Student: The target is a ClpS core domain-containing adaptor protein from unclassified Acidobacteriota.

Target sequence: MAGTTLDTDIDRSAKDDLSKLYHVIILNDDDHTFEYVIEMLQAIFGLPYATALAHTVEADSTGSSIVFTTTLKEAEHKRDQIHAYGPDWRLPHSRGSVAALVERAK

Starting nanobody: QLQLVESGGGLVQAGGSMRLSCAASGSIIGKGFGWHRQAPGKQRELVAAIGRSKALYDDSVKGRFTISRDNTKNTVYLQMNSLKVEDTAVYYCARLEFSLGSFFNYWGQGTQVTVSS

Predicted starting complex, target first:
């Protein structure tokens, strides 16, 4: 049985659009330093340093990290902000942003 | 719960080296770790963090300290070189763990590092 609030009633499609949540997920790569990812997460999501560090290390350790959960439109906006953040100046081979996905929660 | 035990601290002269160990009670695969320190009268501060392969260092220790891990021994290390008096602190190992925004949710007793001039 799933959680209480998000799973109490699945058959609410017209009403559930406001209750549906989406994950913003960053993917690990070799083109960005920990410093870049921390700075990016703080700039885009306003996360405390310790939280941004935790997500950054998790992405390296497991391959990805869910950094934010919100409505679809906001999640897509945040993904677009990640993709616009640009290359890591610390690494000469960095050509672009961290890759990010939006995925329905549950 | 994964338990962490720090060791390797002690007294060392400035310019010297020391290696700290953080032994985990179980597998460290898929988990990230950090070393923190707390000097007298100061707040606890991150010294270094390590994931699978990448590491992060506080600017005050870059080039002098190296964080590493040995997954077969379930141990995380902090190699400290070119030690300075200002490195004197209690050093703590902590696991990166996600439980409702919690990070570094375990702190042991730490290991004292004292650097004399």
């Amino acid at each position: 049985m799933a959680g209480t609030t998000l799973d109490t009633d699945i058959d609410r499609s017209a009403k559930d659009d406001l209750s549906k949540l989406y994950h913003v997920i960053i993917l690990n790569d070799d083109d960005h330093t920990f410093e870049y990812v921390i700075e990016m997460l703080q700039a885009i999501f306003g996360l405390p340093y310790a939280t941004a560090l935790a997500h950054t290390v998790e992405a390296d350790s497991t391959g990805s990290s869910i950094v934010f959960t919100t409505t679809l439109k906001e999640a897509e906006h945040k993904r677009d902000q990640i993709h616009a953040y640009g290359p890591d100046w610390r690494l000469p081979h960095s050509r672009g942003s961290v890759a990010a996905l939006v995925e329905r929660a549950k | 719960q994964l338990q962490l035990v720090e060791s390797g601290g002690g007294l060392v002269q400035a310019g010297g080296s020391m290696r700290l160990s953080c032994a985990a009670s179980g597998s460290i695969i898929g988990k990230g770790f950090g070393w923190h320190r707390q000097a007298p009268g100061k707040q606890r501060e991150l010294v270094a963090a390590i994931g699978r392969s990448k590491a992060l260092y506080d600017d005050s220790v870059k080039g002098r300290f190296t964080i590493s891990r040995d997954n077969t021994k379930n141990t995380v290390y902090l190699q400290m070189n070119s030690l300075k008096v200002e490195d004197t602190a209690v050093y703590y190992c902590a696991r990166l763990e996600f439980s409702l925004g919690s990070f570094f949710n375990y702190w042991g007793q730490g290991t004292q590092v004292t650097v004399s001039s």

Tutor: All the structures and effects we discuss come from a prediction model, so real binding may differ.

Student: The first round tries R52N in the binder's CDR2, numbering straight along the chain. What happens?

Tutor: Predicted affinity rises sharply, and R52N is kept. Like arginine, asparagine rests against target D60 and makes a backbone hydrogen bond to it, so the local contacts don't explain the gain. The smaller side chain may let the binder settle differently: its F98 shifts from target A54 and H55 to V57 and S61.

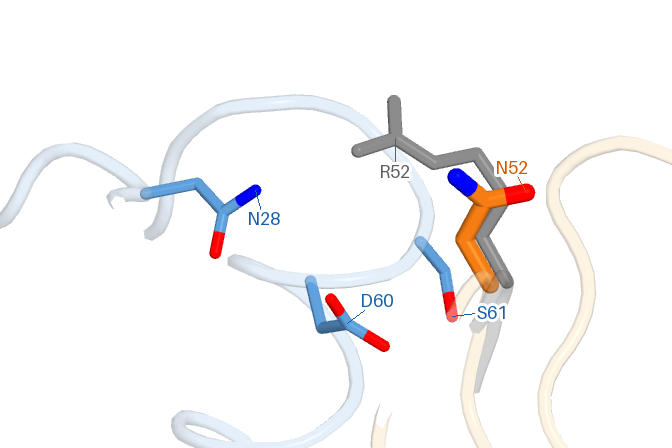
R52N near target N28, D60 and S61, with the old side chain gray, the new one orange and target residues blue. These views use one predicted model apiece and draw its polar contacts as dashes; the description keeps to bonds found in a majority of the models.

Student: What about adding F103P, in CDR3?

Tutor: That is predicted to bind much worse. In the best design so far, the phenylalanine lies against target L53. Proline meets A50 instead, and binder F98 loses target S61. Giving up a hydrophobic contact while stiffening the loop may be costly here.

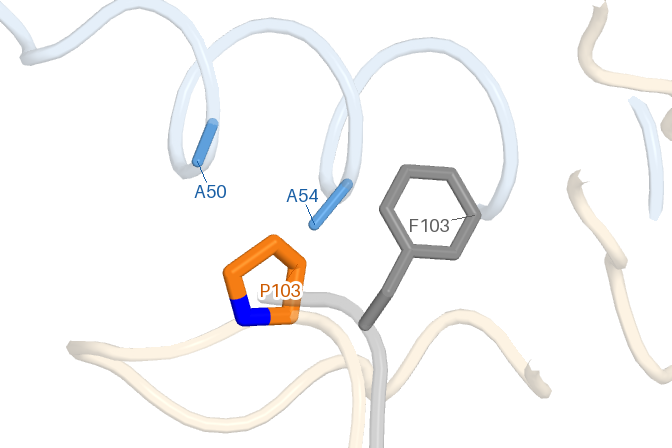
F103P near target A50 and A54, with the old binder laid onto the new pose.

Student: And G101E, in the same loop?

Tutor: Predicted affinity falls steeply. Glycine only grazes target A50 and A54, and glutamate finds no lasting partner. Binder F98 also slides from target V57 and S61 back to A54 and H55, suggesting that the loop's position depends on glycine's small size or flexibility.

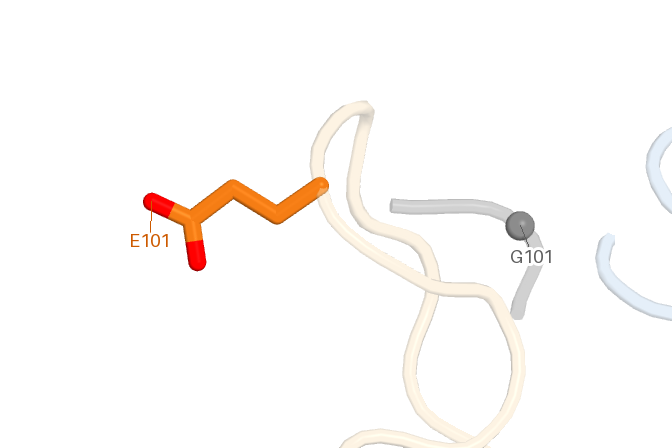
G101E, with the old binder laid onto the new pose and no target residue close enough to draw.

Student: Suppose N52R and F103P come together?

Tutor: By the model, the pair is far less likely to bind. Arginine hydrogen bonds with target D60 but lacks asparagine's packing, while proline gives up target L53 and only skims A50, T51 and A54. This agrees with the earlier comparisons at each position.

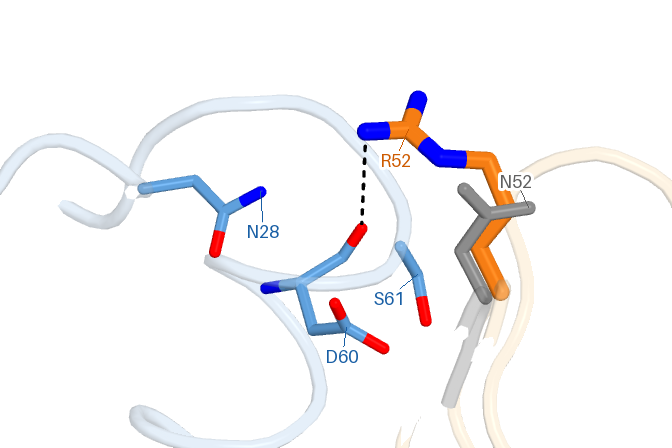
N52R beside target N28, D60 and S61.

Student: How does G101D fare?

Tutor: It is predicted to bind worse. Aspartate replaces glycine's faint touch with no steady contact, binder F98 loses target V57 and S61, and binder F103 loses target L53. Both acidic replacements seem to disturb the loop, though we can't separate added charge from the loss of glycine.

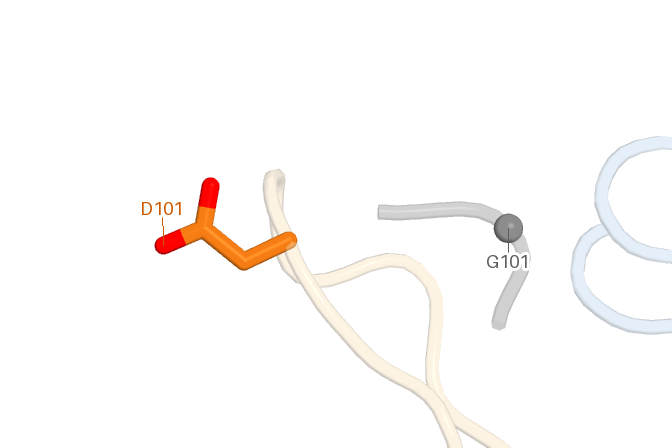
G101D, with the old binder overlaid on the new pose and no target residue within drawing range.

Student: Next comes F98I with F103P, both in CDR3.

Tutor: Predicted affinity rises, and both mutations join N52 in the best design so far. Position 98 moves from target V57, E58 and S61 to T51, A54 and H55. Proline sits on target A50 and T51, while binder L96 and framework L46 take over target L53. Since F103P alone is unfavorable, isoleucine makes the difference in this pairing, perhaps by fitting the stiffer loop to the target helix. Its effect without proline is unknown.

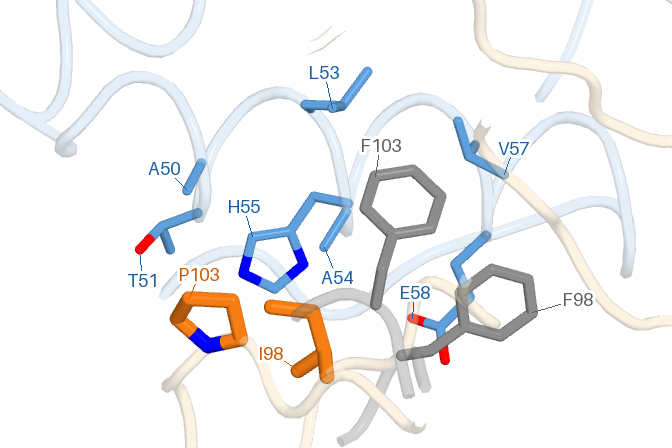
F98I and F103P with target residues including A50, T51, L53, A54 and H55.

Student: What do L100G and N105L do, also in CDR3?

Tutor: This design is predicted to bind better, so both are carried forward. Neither position holds on to the target before or after, although binder I98 trades target T51 for E58. A change in loop shape is plausible, but the contacts don't explain the gain or single out either mutation.

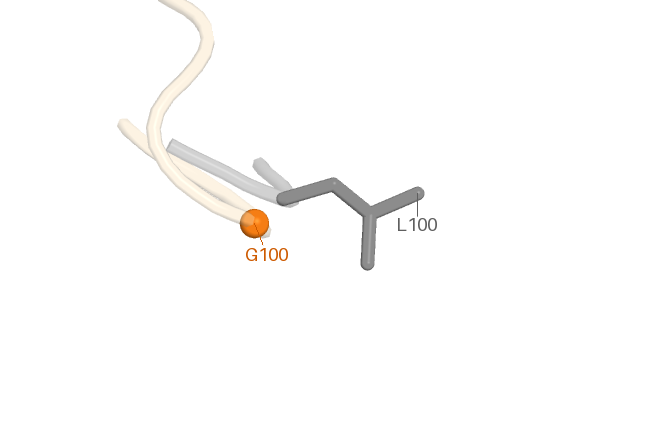
L100G, with no target residue near enough to draw.

Student: How about S53L in CDR2, together with I98T?

Tutor: There is a large drop in predicted affinity. Leucine keeps the backbone hydrogen bond to target D60 but cannot replace the one from serine's hydroxyl. Threonine still meets target A54, H55 and E58, and even adds a hydrogen bond to E58. The lost hydroxyl or a less hydrophobic position 98 could be responsible, and a new hydrogen bond evidently guarantees nothing.

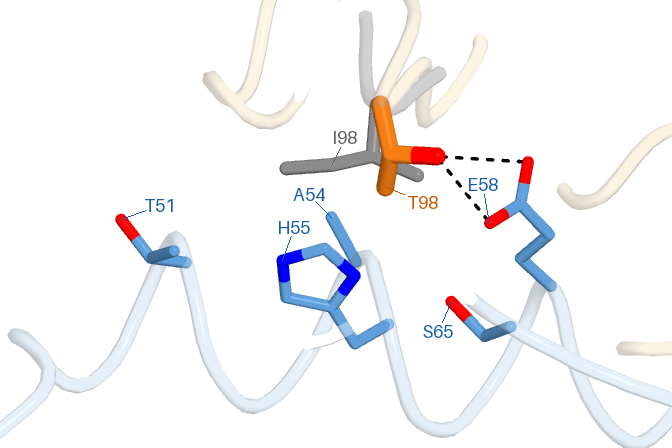
I98T among target T51, A54, H55, E58 and S65.

Student: And I98T with G32L, in CDR1?

Tutor: Binding becomes far less likely, by the model. Binder G32 originally brushes target V57 and S61, and I98 lies along the helix, but the mutant can't be placed reliably. Leucine may crowd a space that suits glycine, though threonine could contribute too.

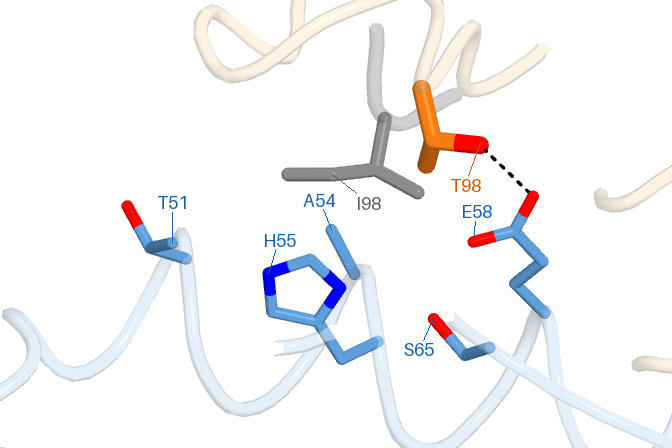
I98T with target T51, A54, H55 and E58.

Student: What if N52R and I98F restore the starting residues at those positions?

Tutor: The result is predicted to bind much worse. Arginine keeps the same contacts with target D60, and phenylalanine retains A54 and H55 while exchanging E58 for T51. Such modest changes hardly explain the drop, but it fits the earlier gains with N52 and I98.

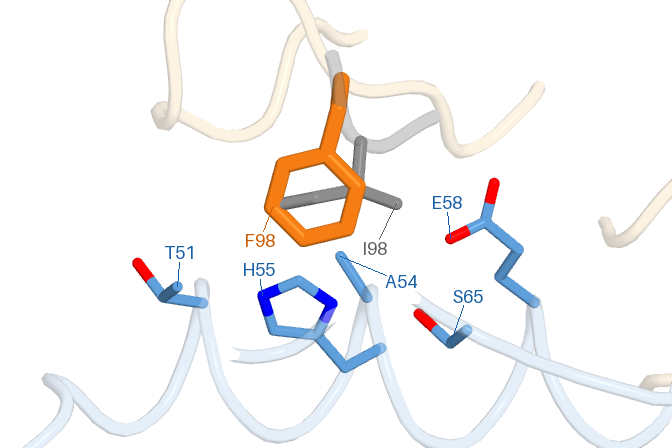
I98F beside target T51, A54, H55 and E58.

Student: What does S53R do by itself?

Tutor: Predicted affinity is about unchanged, so serine stays. Arginine keeps the backbone hydrogen bond to target D60, loses the side-chain one, and forms a salt bridge with target D30. On this acidic patch, one polar interaction may compensate for the other.

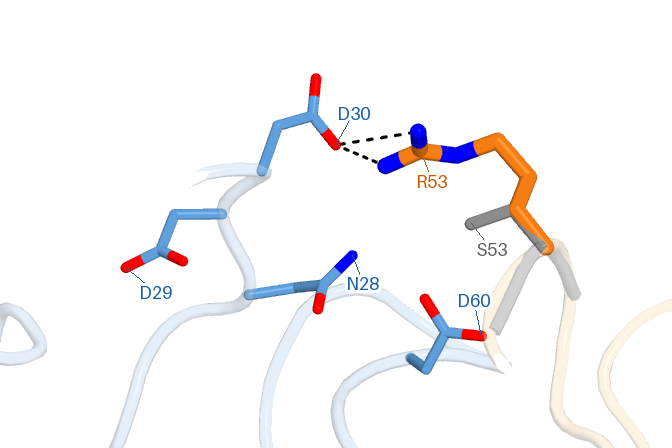
S53R near target N28, D29, D30 and D60.

Student: The next round pairs G30A, in CDR1, with I98L.

Tutor: Predicted affinity falls. Alanine skims target S61 and T62 as glycine does, and leucine meets the same A54, H55 and E58 as isoleucine. Binder L96 even gains target V57. The contacts don't account for the loss, and either mutation could cause it.

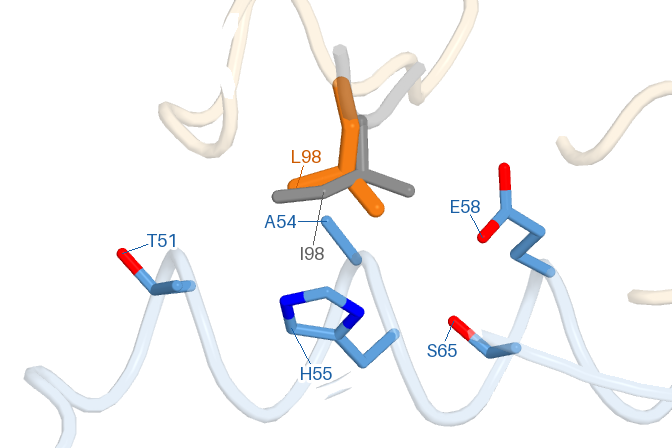
I98L alongside target T51, A54, H55 and E58.

Student: What about L56I in CDR2 and E97M in CDR3?

Tutor: Together they are predicted to bind far worse. Leucine lies against target F34, E35 and I38, whereas isoleucine misses I38. Position 97 only grazes target A54 either way. Branching nearer the backbone may spoil the fit at 56, although removing the charge at 97 could also matter.

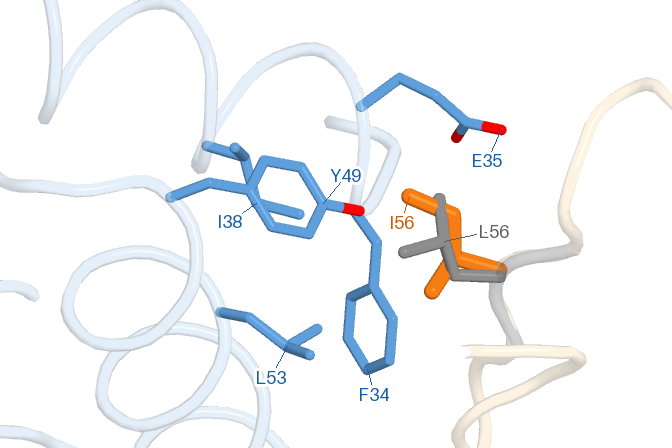
L56I with target F34, E35, I38, Y49 and L53.

Student: And L96V alone, in CDR3?

Tutor: It is predicted to bind about equally well, and leucine is retained. The shorter valine touches target A54 instead of L53, apparently exchanging one hydrophobic contact for a comparable one.

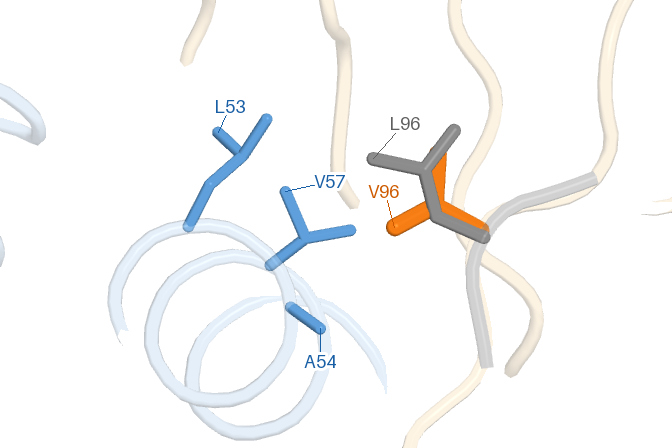
L96V near target L53, A54 and V57.

Student: What happens with K31Q in CDR1 and K54Y in CDR2?

Tutor: The model makes this design much less likely to bind, and finds no dependable placement for it. Binder K31 only brushes target S61, but K54 hydrogen bonds to target N28 and the backbones of D29 and H32. It also rests against target F34 and D60, with a backbone hydrogen bond to D60. A rigid tyrosine ring probably can't reproduce that network, making K54Y the likelier cause, though it isn't tested alone.

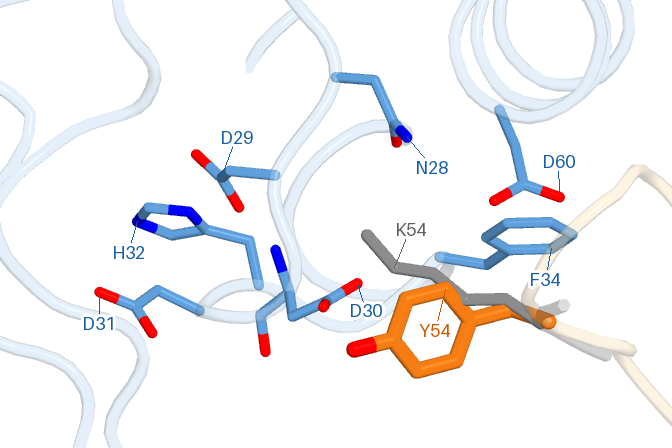
K54Y among target residues including N28, D29, H32, F34 and D60.

Student: How do N52A and P103N compare with the best design so far?

Tutor: They are predicted to bind worse. Alanine keeps the backbone hydrogen bond to target D60 but no longer nestles against it. Asparagine at 103 preserves the contacts with target A50 and T51, without proline's rigidity. Either loss might matter.

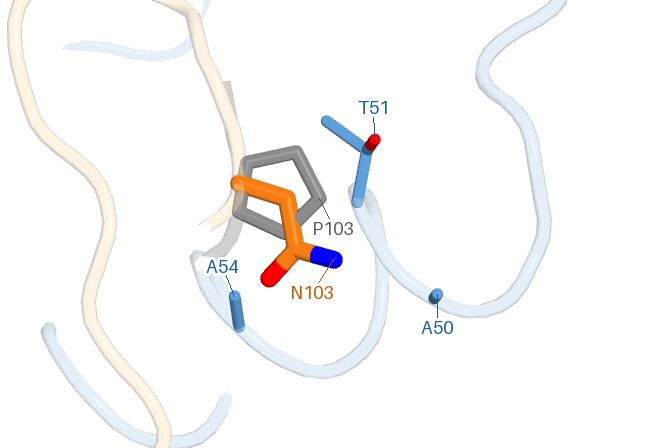
P103N beside target A50, T51 and A54.

Student: And two tyrosines, S53Y and P103Y?

Tutor: Predicted affinity falls a long way. Position 53 loses its side-chain hydrogen bond to target D60, with no salt bridge in exchange. Position 103 keeps target A50 but swaps T51 for A54. The rings may be too bulky, though their effects can't be separated.

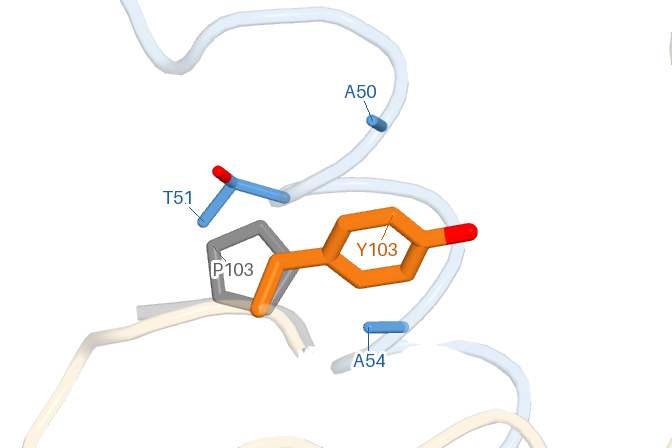
P103Y near target A50, T51 and A54.

Student: What about G32V with K54S?

Tutor: That pair is far less likely to bind, by the model, and its position on the target is uncertain. Serine is presumably too short to span lysine's network around target N28, D29 and H32, while valine adds bulk where glycine approaches target V57 and S61. Either could be to blame.

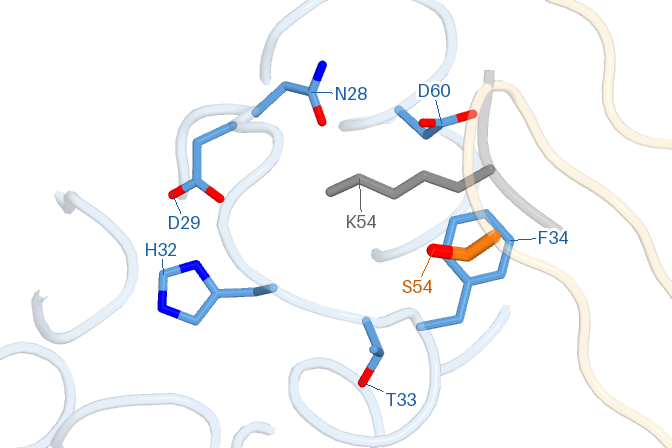
K54S with target N28, D29, H32, T33, F34 and D60.

Student: Which design comes out best overall?

Tutor: The one carrying R52N, F98I, L100G, F103P and N105L. It is predicted to bind far better than the start, with a confidently modelled interface.

Final nanobody: QLQLVESGGGLVQAGGSMRLSCAASGSIIGKGFGWHRQAPGKQRELVAAIGNSKALYDDSVKGRFTISRDNTKNTVYLQMNSLKVEDTAVYYCARLEISGGSPFLYWGQGTQVTVSS

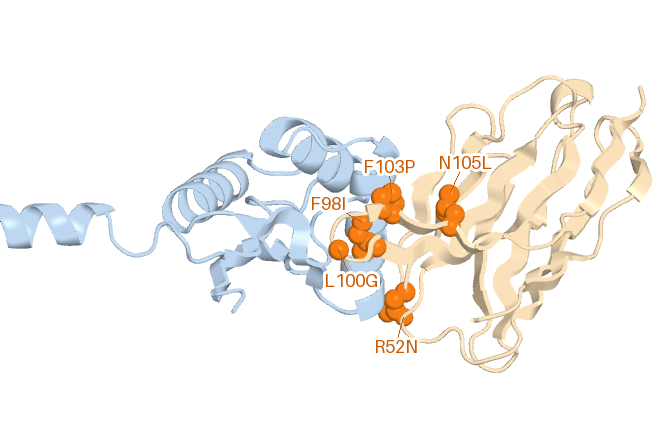
The final complex, with the target pale blue, the binder pale orange and side chains that differ from the start as orange spheres.

Student: So what does this target want from a binder?

Tutor: The predictions favor a polar CDR2 around target D60 and the loop containing N28, D29 and H32. On the binder, that means asparagine at 52, serine or a compensating arginine at 53, and a long, hydrogen-bonding lysine at 54. Binder L56 covers target F34, E35 and I38, and framework K62, never varied, forms a salt bridge with target E35.

Along the target helix from A50 to E58, they favor moderately sized hydrophobic side chains in CDR3: leucine or valine at 96, and isoleucine at 98 paired with proline at 103. Binder G100 and L105 are favored as a pair despite making no steady contact.

They argue against arginine at binder position 52, acidic residues at 101, and proline at 103 while 98 is still phenylalanine. More tentatively, because those mutations come only in pairs, they disfavor replacing binder K54 or L56, adding bulk at 32, and putting leucine or tyrosine at 53.